The target is an ABC transporter ATP-binding protein from Serratia, possibly just one domain of it.

Target sequence: MLHALEIAPLAQKNINQISGGELQMCYFAKALVADPDVMILDEPESNLDFYNQAKMIEMLWRLAKERQMTIVLNTHFLNYAERISDKCLLMAKRQSLFGVKSAVLQEDILERYFRVPVRKCRYEHQGASEETFIIALRNLA

Starting minibinder: MSKIKVIVKNKNGEILYEFESDKEELSDKEKSDLIINVLAAYGVFSPKGKVPFVSPEGIFTRDVKLNEPPGIYAVMMNLEDDN

Modelled complex:
């Protein structure tokens, strides 16, 4: 597991040479050593660059699919929730909604919970058409 | 006034869980308790078992048991005040 996260070199560094993102990856790897059936992760992508975010998200997906690990992922990134989750929980002031991803991640629901317009977008990746959600920003031009 | 308030209701409108806090931000422990209690109110967890909780500040264990099939459960929070 440590090698899948590319954190084995970090084990050779002293604490003064470790970034915040590297330290988070160490905490994640430590939790995996116990081989848990369920793991709750609070913003595990924070302080990670895109490369390491992608590696972690892909590994979480693999742990769930191949090892039957249940992962509860608290994230601020809608694209990660859309791409890998089976079920979603939205929590906002005075309201919550839980259910299968397709029932929860809808434009009107997301706009109500996050108070910004959200639009579904289609894109191609590796020869397949995929969908995700983006935040519709105000006039930037 | 509570700065953070979360309510879980069933299909009949009955409140299954309610959380209030005057804090502007929750500690990691408070956040983990909130996530667990809300998911428990939705039937995902029960109060037995040990599960690692991983945050930017470290690792700790929570007493929960999964009552649903294995999978990925995404949680997205927007608990800040409107103003």
């Amino acid at each position: 597991m440590l090698h899948a996260l590319e954190i084995a070199p970090l084990a050779q560094k002293n604490i003064n040479q470790i970034s915040g993102g590297e330290l988070q990856m160490c905490y994640f790897a430590k939790a995996l050593v116990a081989d848990p059936d369920v793991m709750i992760l609070d913003e595990p992508e924070s302080n990670l660059d895109f490369y390491n975010q992608a590696k972690m998200i892909e590994m979480l997906w693999r742990l769930a699919k191949e090892r039957q690990m249940t992962i509860v992922l608290n994230t601020h990134f809608l694209n990660y929730a859309e791409r890998i989750s089976d079920k979603c929980l939205l929590m906002a002031k005075r309201q919550s909604l839980f259910g299968v991803k397709s029932a929860v991640l809808q434009e009107d629901i997301l706009e109500r919970y996050f108070r910004v317009p959200v639009r579904k977008c289609r894109y191609e990746h590796q020869g397949a058409s995929e969908e995700t959600f983006i935040i519709a920003l105000r006039n930037l031009a | 006034m509570s700065k953070i308030k979360v309510i879980v209701k069933n299909k009949n409108g009955e409140i299954l869980y309610e959380f209030e806090s005057d804090k502007e931000e929750l500690s990691d422990k408070e956040k983990s308790d909130l996530i667990i209690n809300v998911l428990a109110a939705y039937g995902v967890f029960s109060p037995k078992g040990k599960v690692p909780f991983v945050s930017p500040e470290g690792i700790f264990t929570r007493d929960v048991k999964l009552n649903e099939p294995p999978g990925i459960y995404a949680v997205m929070m927007n608990l800040e005040d409107d103003n």

All structures and binding outcomes here come from a prediction model, and none is measured experimentally.

## Mutant 1: I72V

I72V leaves predicted affinity about where it is in the starting design, which remains the parent. Position 72 lies in the binder's fifth strand, which pairs with target strands on both sides. The shorter valine loses target W61 and A64 but touches target I71, and it keeps both the packing on target I84 and S85 and the backbone hydrogen bonds to target D86 and K87. The extra reach of isoleucine appears dispensable.

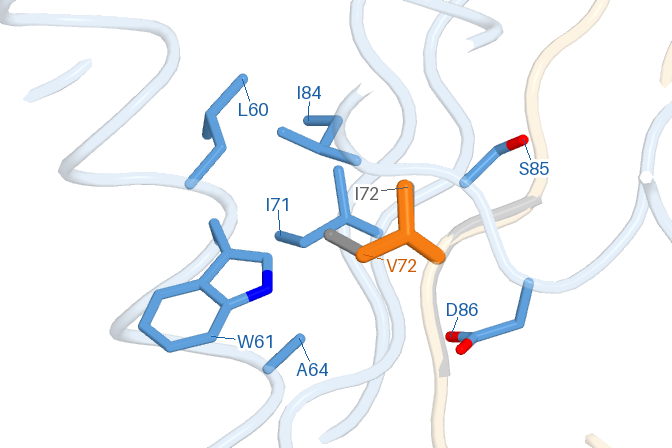
I72V beside target W61, A64, I71, I84 and S85, with the old side chain in gray, the new one in orange and target residues in blue. Each close-up shows one of several predicted models, with close polar atoms joined by dashes; only those that persist from model to model count as bonds in the text.

## Mutant 2: M77F

The predicted effect of M77F is neutral, so the parent stays. Further along the same strand, phenylalanine rests on target M91 just as methionine does. Binder M76 picks up target T75 while a few packing contacts elsewhere fade, including binder L79 on target M91. Either hydrophobic side chain seems to serve here.

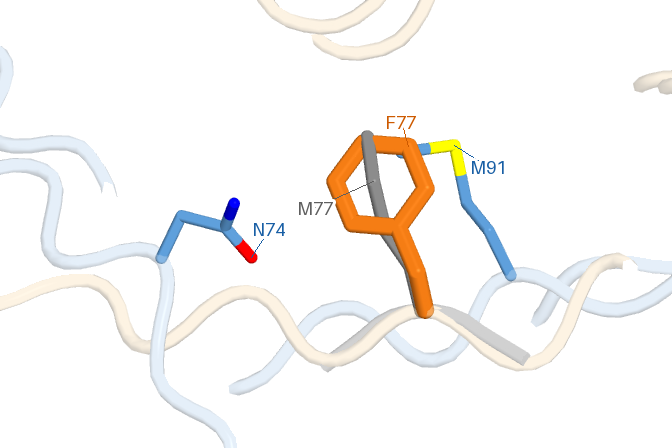
M77F with target N74 and M91.

## Mutant 3: D28S

With D28S, predicted affinity rises, and this mutant becomes the parent. The aspartate, in the binder's first helix, sits close to the like charge of target D42, whereas the neutral serine only grazes that residue. Nearby, binder K31 loses its packing on target D42 but gains a salt bridge to target E43. Relief of repulsion at this acidic patch is the likely reason for the gain.

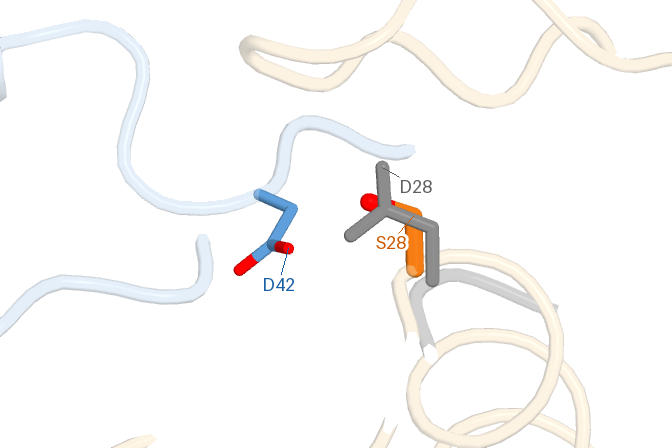
D28S with target D42.

## Mutant 4: L34F

L34F is predicted to destabilize the complex and is dropped. Both side chains pack on target M91 from the first helix. With the ring in place, binder V6 and L79 lose target M91 and binder I7 stops packing on target R94, although V6 gains a backbone hydrogen bond to target K93. The bulkier side chain may crowd the residues that share this surface.

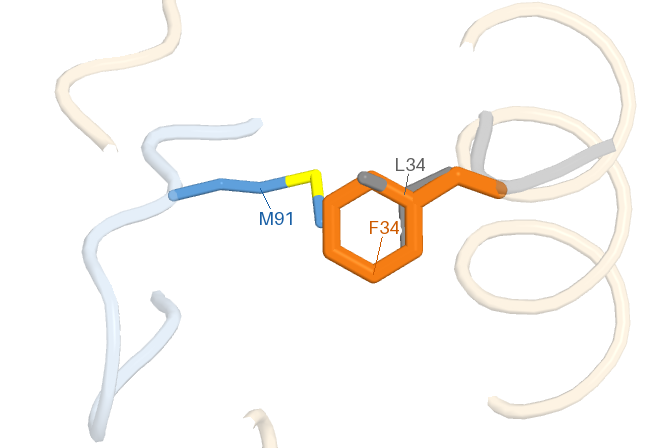
L34F with target M91.

## Mutant 5: S55G

S55G ties with the parent by the score and is not kept. Serine at this third-strand position only brushes target Q24, Y27 and D42, and the same is true of glycine. The hydroxyl seems to contribute little.

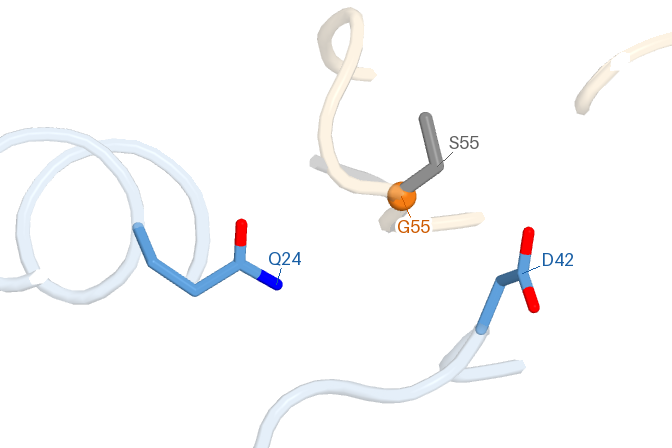
S55G with target Q24 and D42.

## Mutant 6: E68L+I72L

E68L+I72L is a poorer predicted binder than the parent, and neither mutation is retained. In the loop before the fifth strand, leucine 68 gives up the glutamate's salt bridge to target K87 and instead meets target T70 through packing and a backbone hydrogen bond. Leucine 72 keeps the strand pairing but trades target W61 and A64 for L60.

I72V loses those same side-chain contacts at no evident cost, so suspicion falls on the missing salt bridge or on leucine's different branching. This double mutant cannot separate the two.

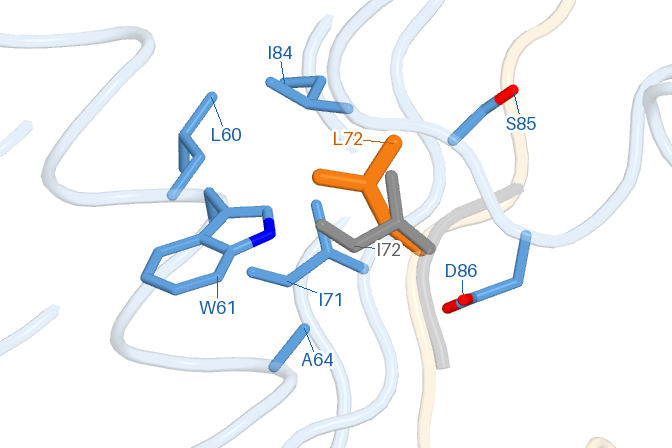
I72L, from the double mutant, with target L60, W61, A64, I71 and I84.

## Mutant 7: I7V

Predicted affinity holds steady with I7V, and the parent is unchanged. In the binder's first strand, valine preserves both the packing on target R94 and the backbone hydrogen bond to target S96. Isoleucine's additional carbon is apparently not needed for either.

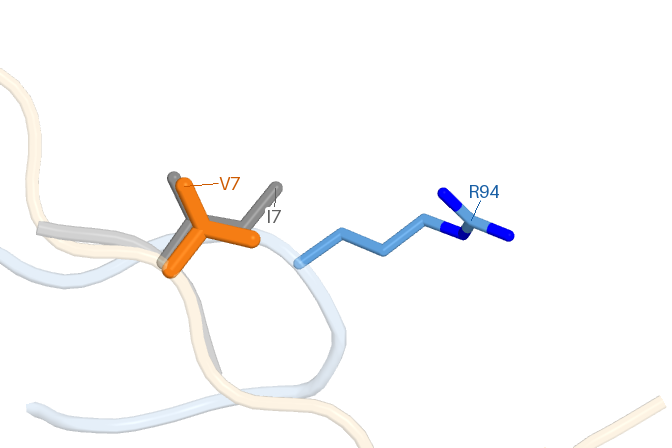
I7V with target R94.

## Mutant 8: I7L

I7L is predicted neither to stabilize nor to destabilize the complex, so isoleucine stays. Leucine makes the same contacts with target R94 and S96. The position appears indifferent to branching among these aliphatic residues, perhaps because the flexible target arginine can adjust to each.

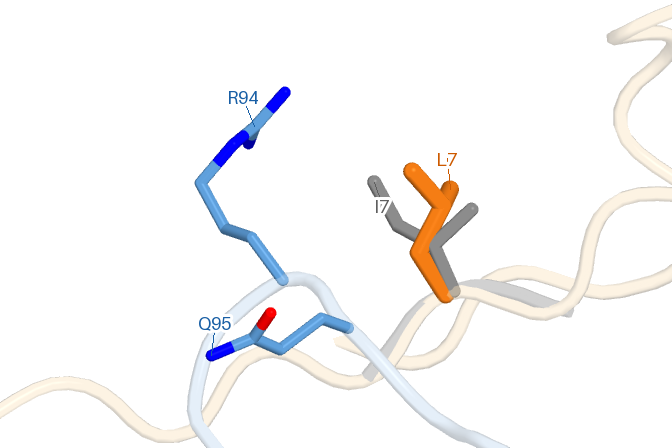
I7L with target R94 and Q95.

## Mutant 9: F60Y+L79F

F60Y+L79F is superior by the score, and both mutations enter the parent. F60, in the binder's fourth strand, has no consistent target contact, but Y60 forms a backbone hydrogen bond with target I40. Binder G58 also pairs with target D42, and binder S28 now packs on and hydrogen bonds to that aspartate, while binder V51 and P52 lose some packing. In the loop after the fifth strand, F79 covers target M91 and A92 as leucine does.

The gain may come from the fourth strand pairing with the target's strand edge. Those bonds involve the backbone rather than the tyrosine hydroxyl, however, and neither mutation can be credited alone.

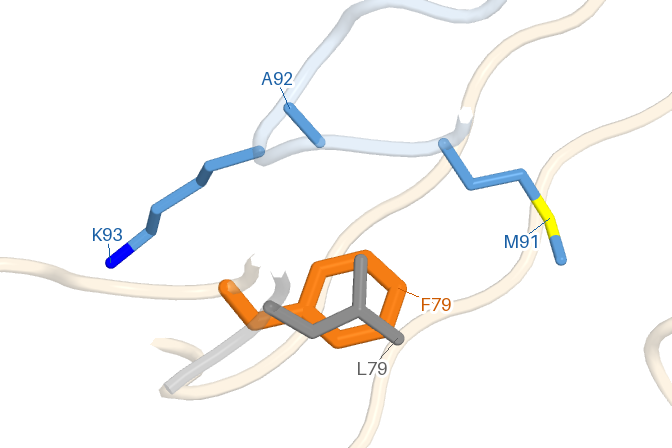
L79F, from the double mutant, with target M91, A92 and K93.

## Mutant 10: K48E+F79L

K48E+F79L makes no clear difference to predicted affinity, and the parent keeps K48 and F79. Reversing the charge at loop position 48 removes a salt bridge to target D37, while the restored leucine still packs on target M91 and A92. Binder G58 loses its pairing with target D42, and binder V51 and P52 regain their earlier packing. Neither the salt bridge nor the ring at 79 looks essential, though opposing effects could be cancelling.

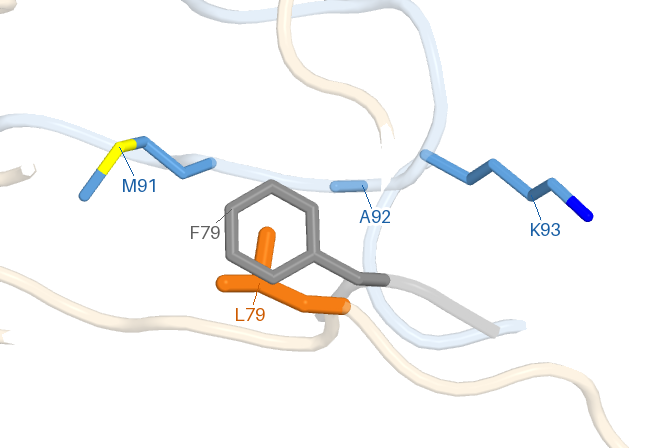
F79L, from the double mutant, with target M91, A92 and K93.

## Mutant 11: D63T

The predicted effect of D63T is negligible, and it is set aside. The loop aspartate lies near target D37, while threonine makes no lasting target contact, and binder L66 regains target T70. Unlike D28S, this removal of a like charge brings no benefit, possibly because a loop can ease the repulsion by moving.

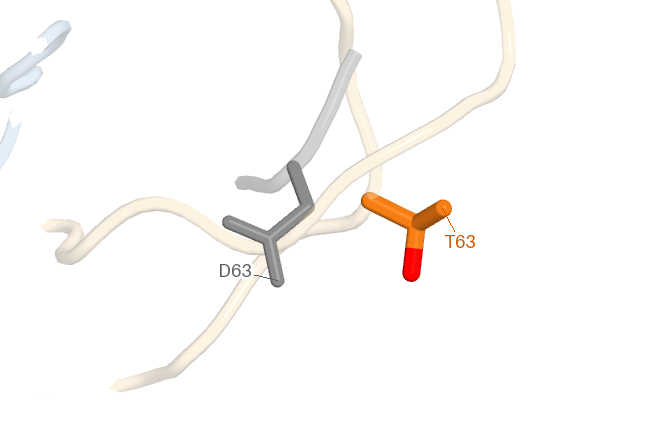
D63T, with the old binder laid onto the new pose and no target residue near enough to draw.

## Mutant 12: I35Q

I35Q is as good a predicted binder as the parent, but no better, so it is not adopted. Isoleucine packs on target N74 from the first helix, whereas glutamine only skims target N74, L89 and M91. Binder F45 and V51 gain hydrophobic contacts as binder V6, S28 and L39 lose some packing. This redistribution may explain why a polar residue is tolerated.

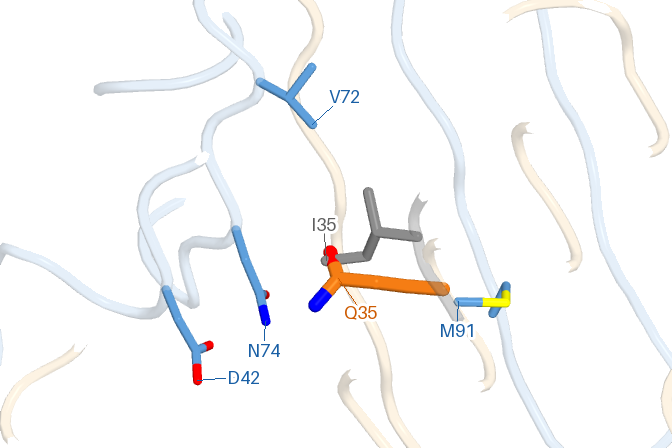
I35Q with target D42, V72, N74 and M91.

## Mutant 13: E80D

With E80D, predicted affinity neither rises nor falls appreciably, and the parent stands. Glutamate in this loop near the binder's C terminus hardly reaches target R115, and aspartate is only marginally in contact with target K93 and R115. Neither acid forms a salt bridge, which probably makes their length unimportant.

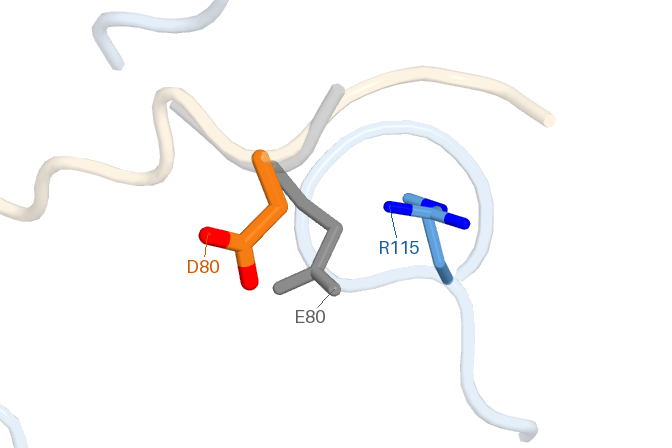
E80D with target R115.

## Mutant 14: E68D

E68D is level with the parent by the score and is not carried forward. The shorter acid still forms the salt bridge to target K87, although binder Y73 loses its packing on target V72. This fits the idea that charge matters more than length at 68, without proving that E68L causes the decline in mutant 6.

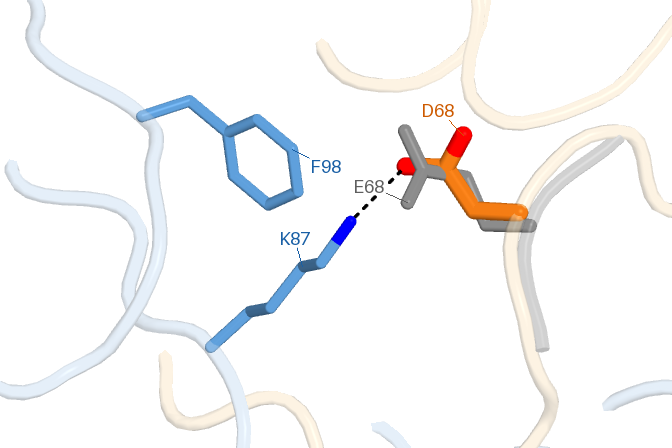
E68D with target K87 and F98.

## Mutant 15: R62A

R62A is predicted to stabilize the complex and becomes the parent. Both residues pair with target D37 and V38 through the backbone of the fourth strand, and the arginine makes no salt bridge despite the nearby acid. With alanine, binder I35 and Y60 gain packing on target I40, and binder F79 reaches target K93. Removing a long, unpartnered side chain may let the binder settle closer, though the contacts at 62 itself do not explain the gain.

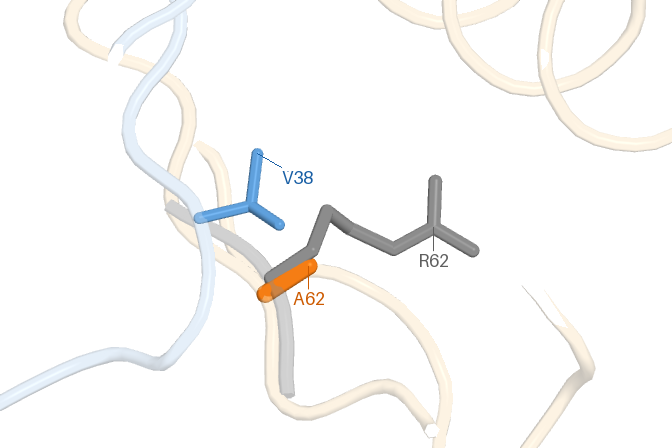
R62A with target V38.

## Mutant 16: E80S

E80S leaves the predicted stability of the complex essentially unchanged, so the parent is retained. In this parent, residue 80 already has a backbone hydrogen bond to target R115. Serine keeps it and adds another through its side chain, with no evident benefit. Together with E80D, this suggests that the side chain here matters little.

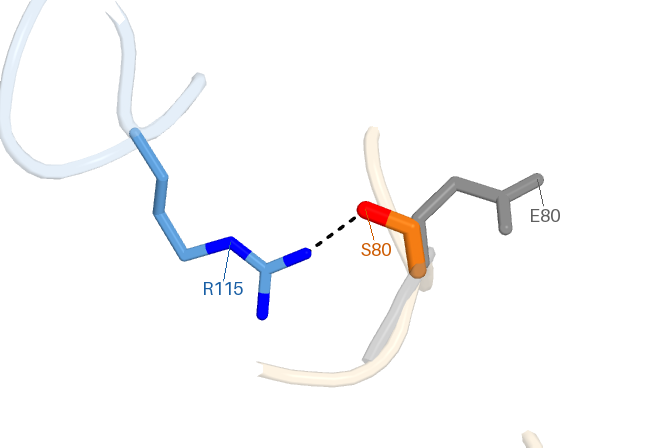
E80S with target R115.

## The resulting design

The best design is mutant 15, carrying D28S+F60Y+R62A+L79F. It is a far better predicted binder than the start, and its interface is modelled with confidence.

Final sequence: MSKIKVIVKNKNGEILYEFESDKEELSSKEKSDLIINVLAAYGVFSPKGKVPFVSPEGIYTADVKLNEPPGIYAVMMNFEDDN

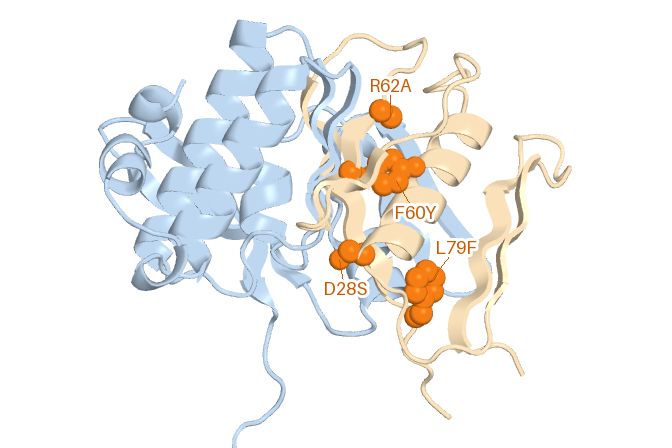
The whole final complex, with the target in pale blue, the binder in pale orange and the side chains that differ from the start as orange spheres.

## What the target wants

The predictions favor a binder that supplies backbone partners for the target's strands. Binder residues 71 to 78 pair with target M69 to T75 on one side and target D86 to M91 on the other, while binder 60 and 62 pair with target D37, V38 and I40. Alanine is preferred to arginine at 62, and Y60 is favored in combination with F79.

Hydrophobic side chains accompany this pairing. Binder 72 takes isoleucine or valine against target I84 and S85, and binder M76 packs among target L78, L90 and F114. Binder V38, L39, Y42 and Y73 cover the surface around target L89 and F98, although these positions and M76 are untested by mutation. Near target M91, a ring is tolerated at binder 77 and 79, but leucine is preferred at 34.

For charge, the predictions favor a small neutral residue at binder 28, with binder K31 serving target D42 and E43. Either acid at binder 68 can pair with target K87, and binder D81 and D82 meet target K93 and R115. Binder positions 7, 35, 55, 63 and 80 accept the substitutions tried without gain. The choices to avoid are aspartate at 28, phenylalanine at 34, arginine at 62 and the combination E68L+I72L.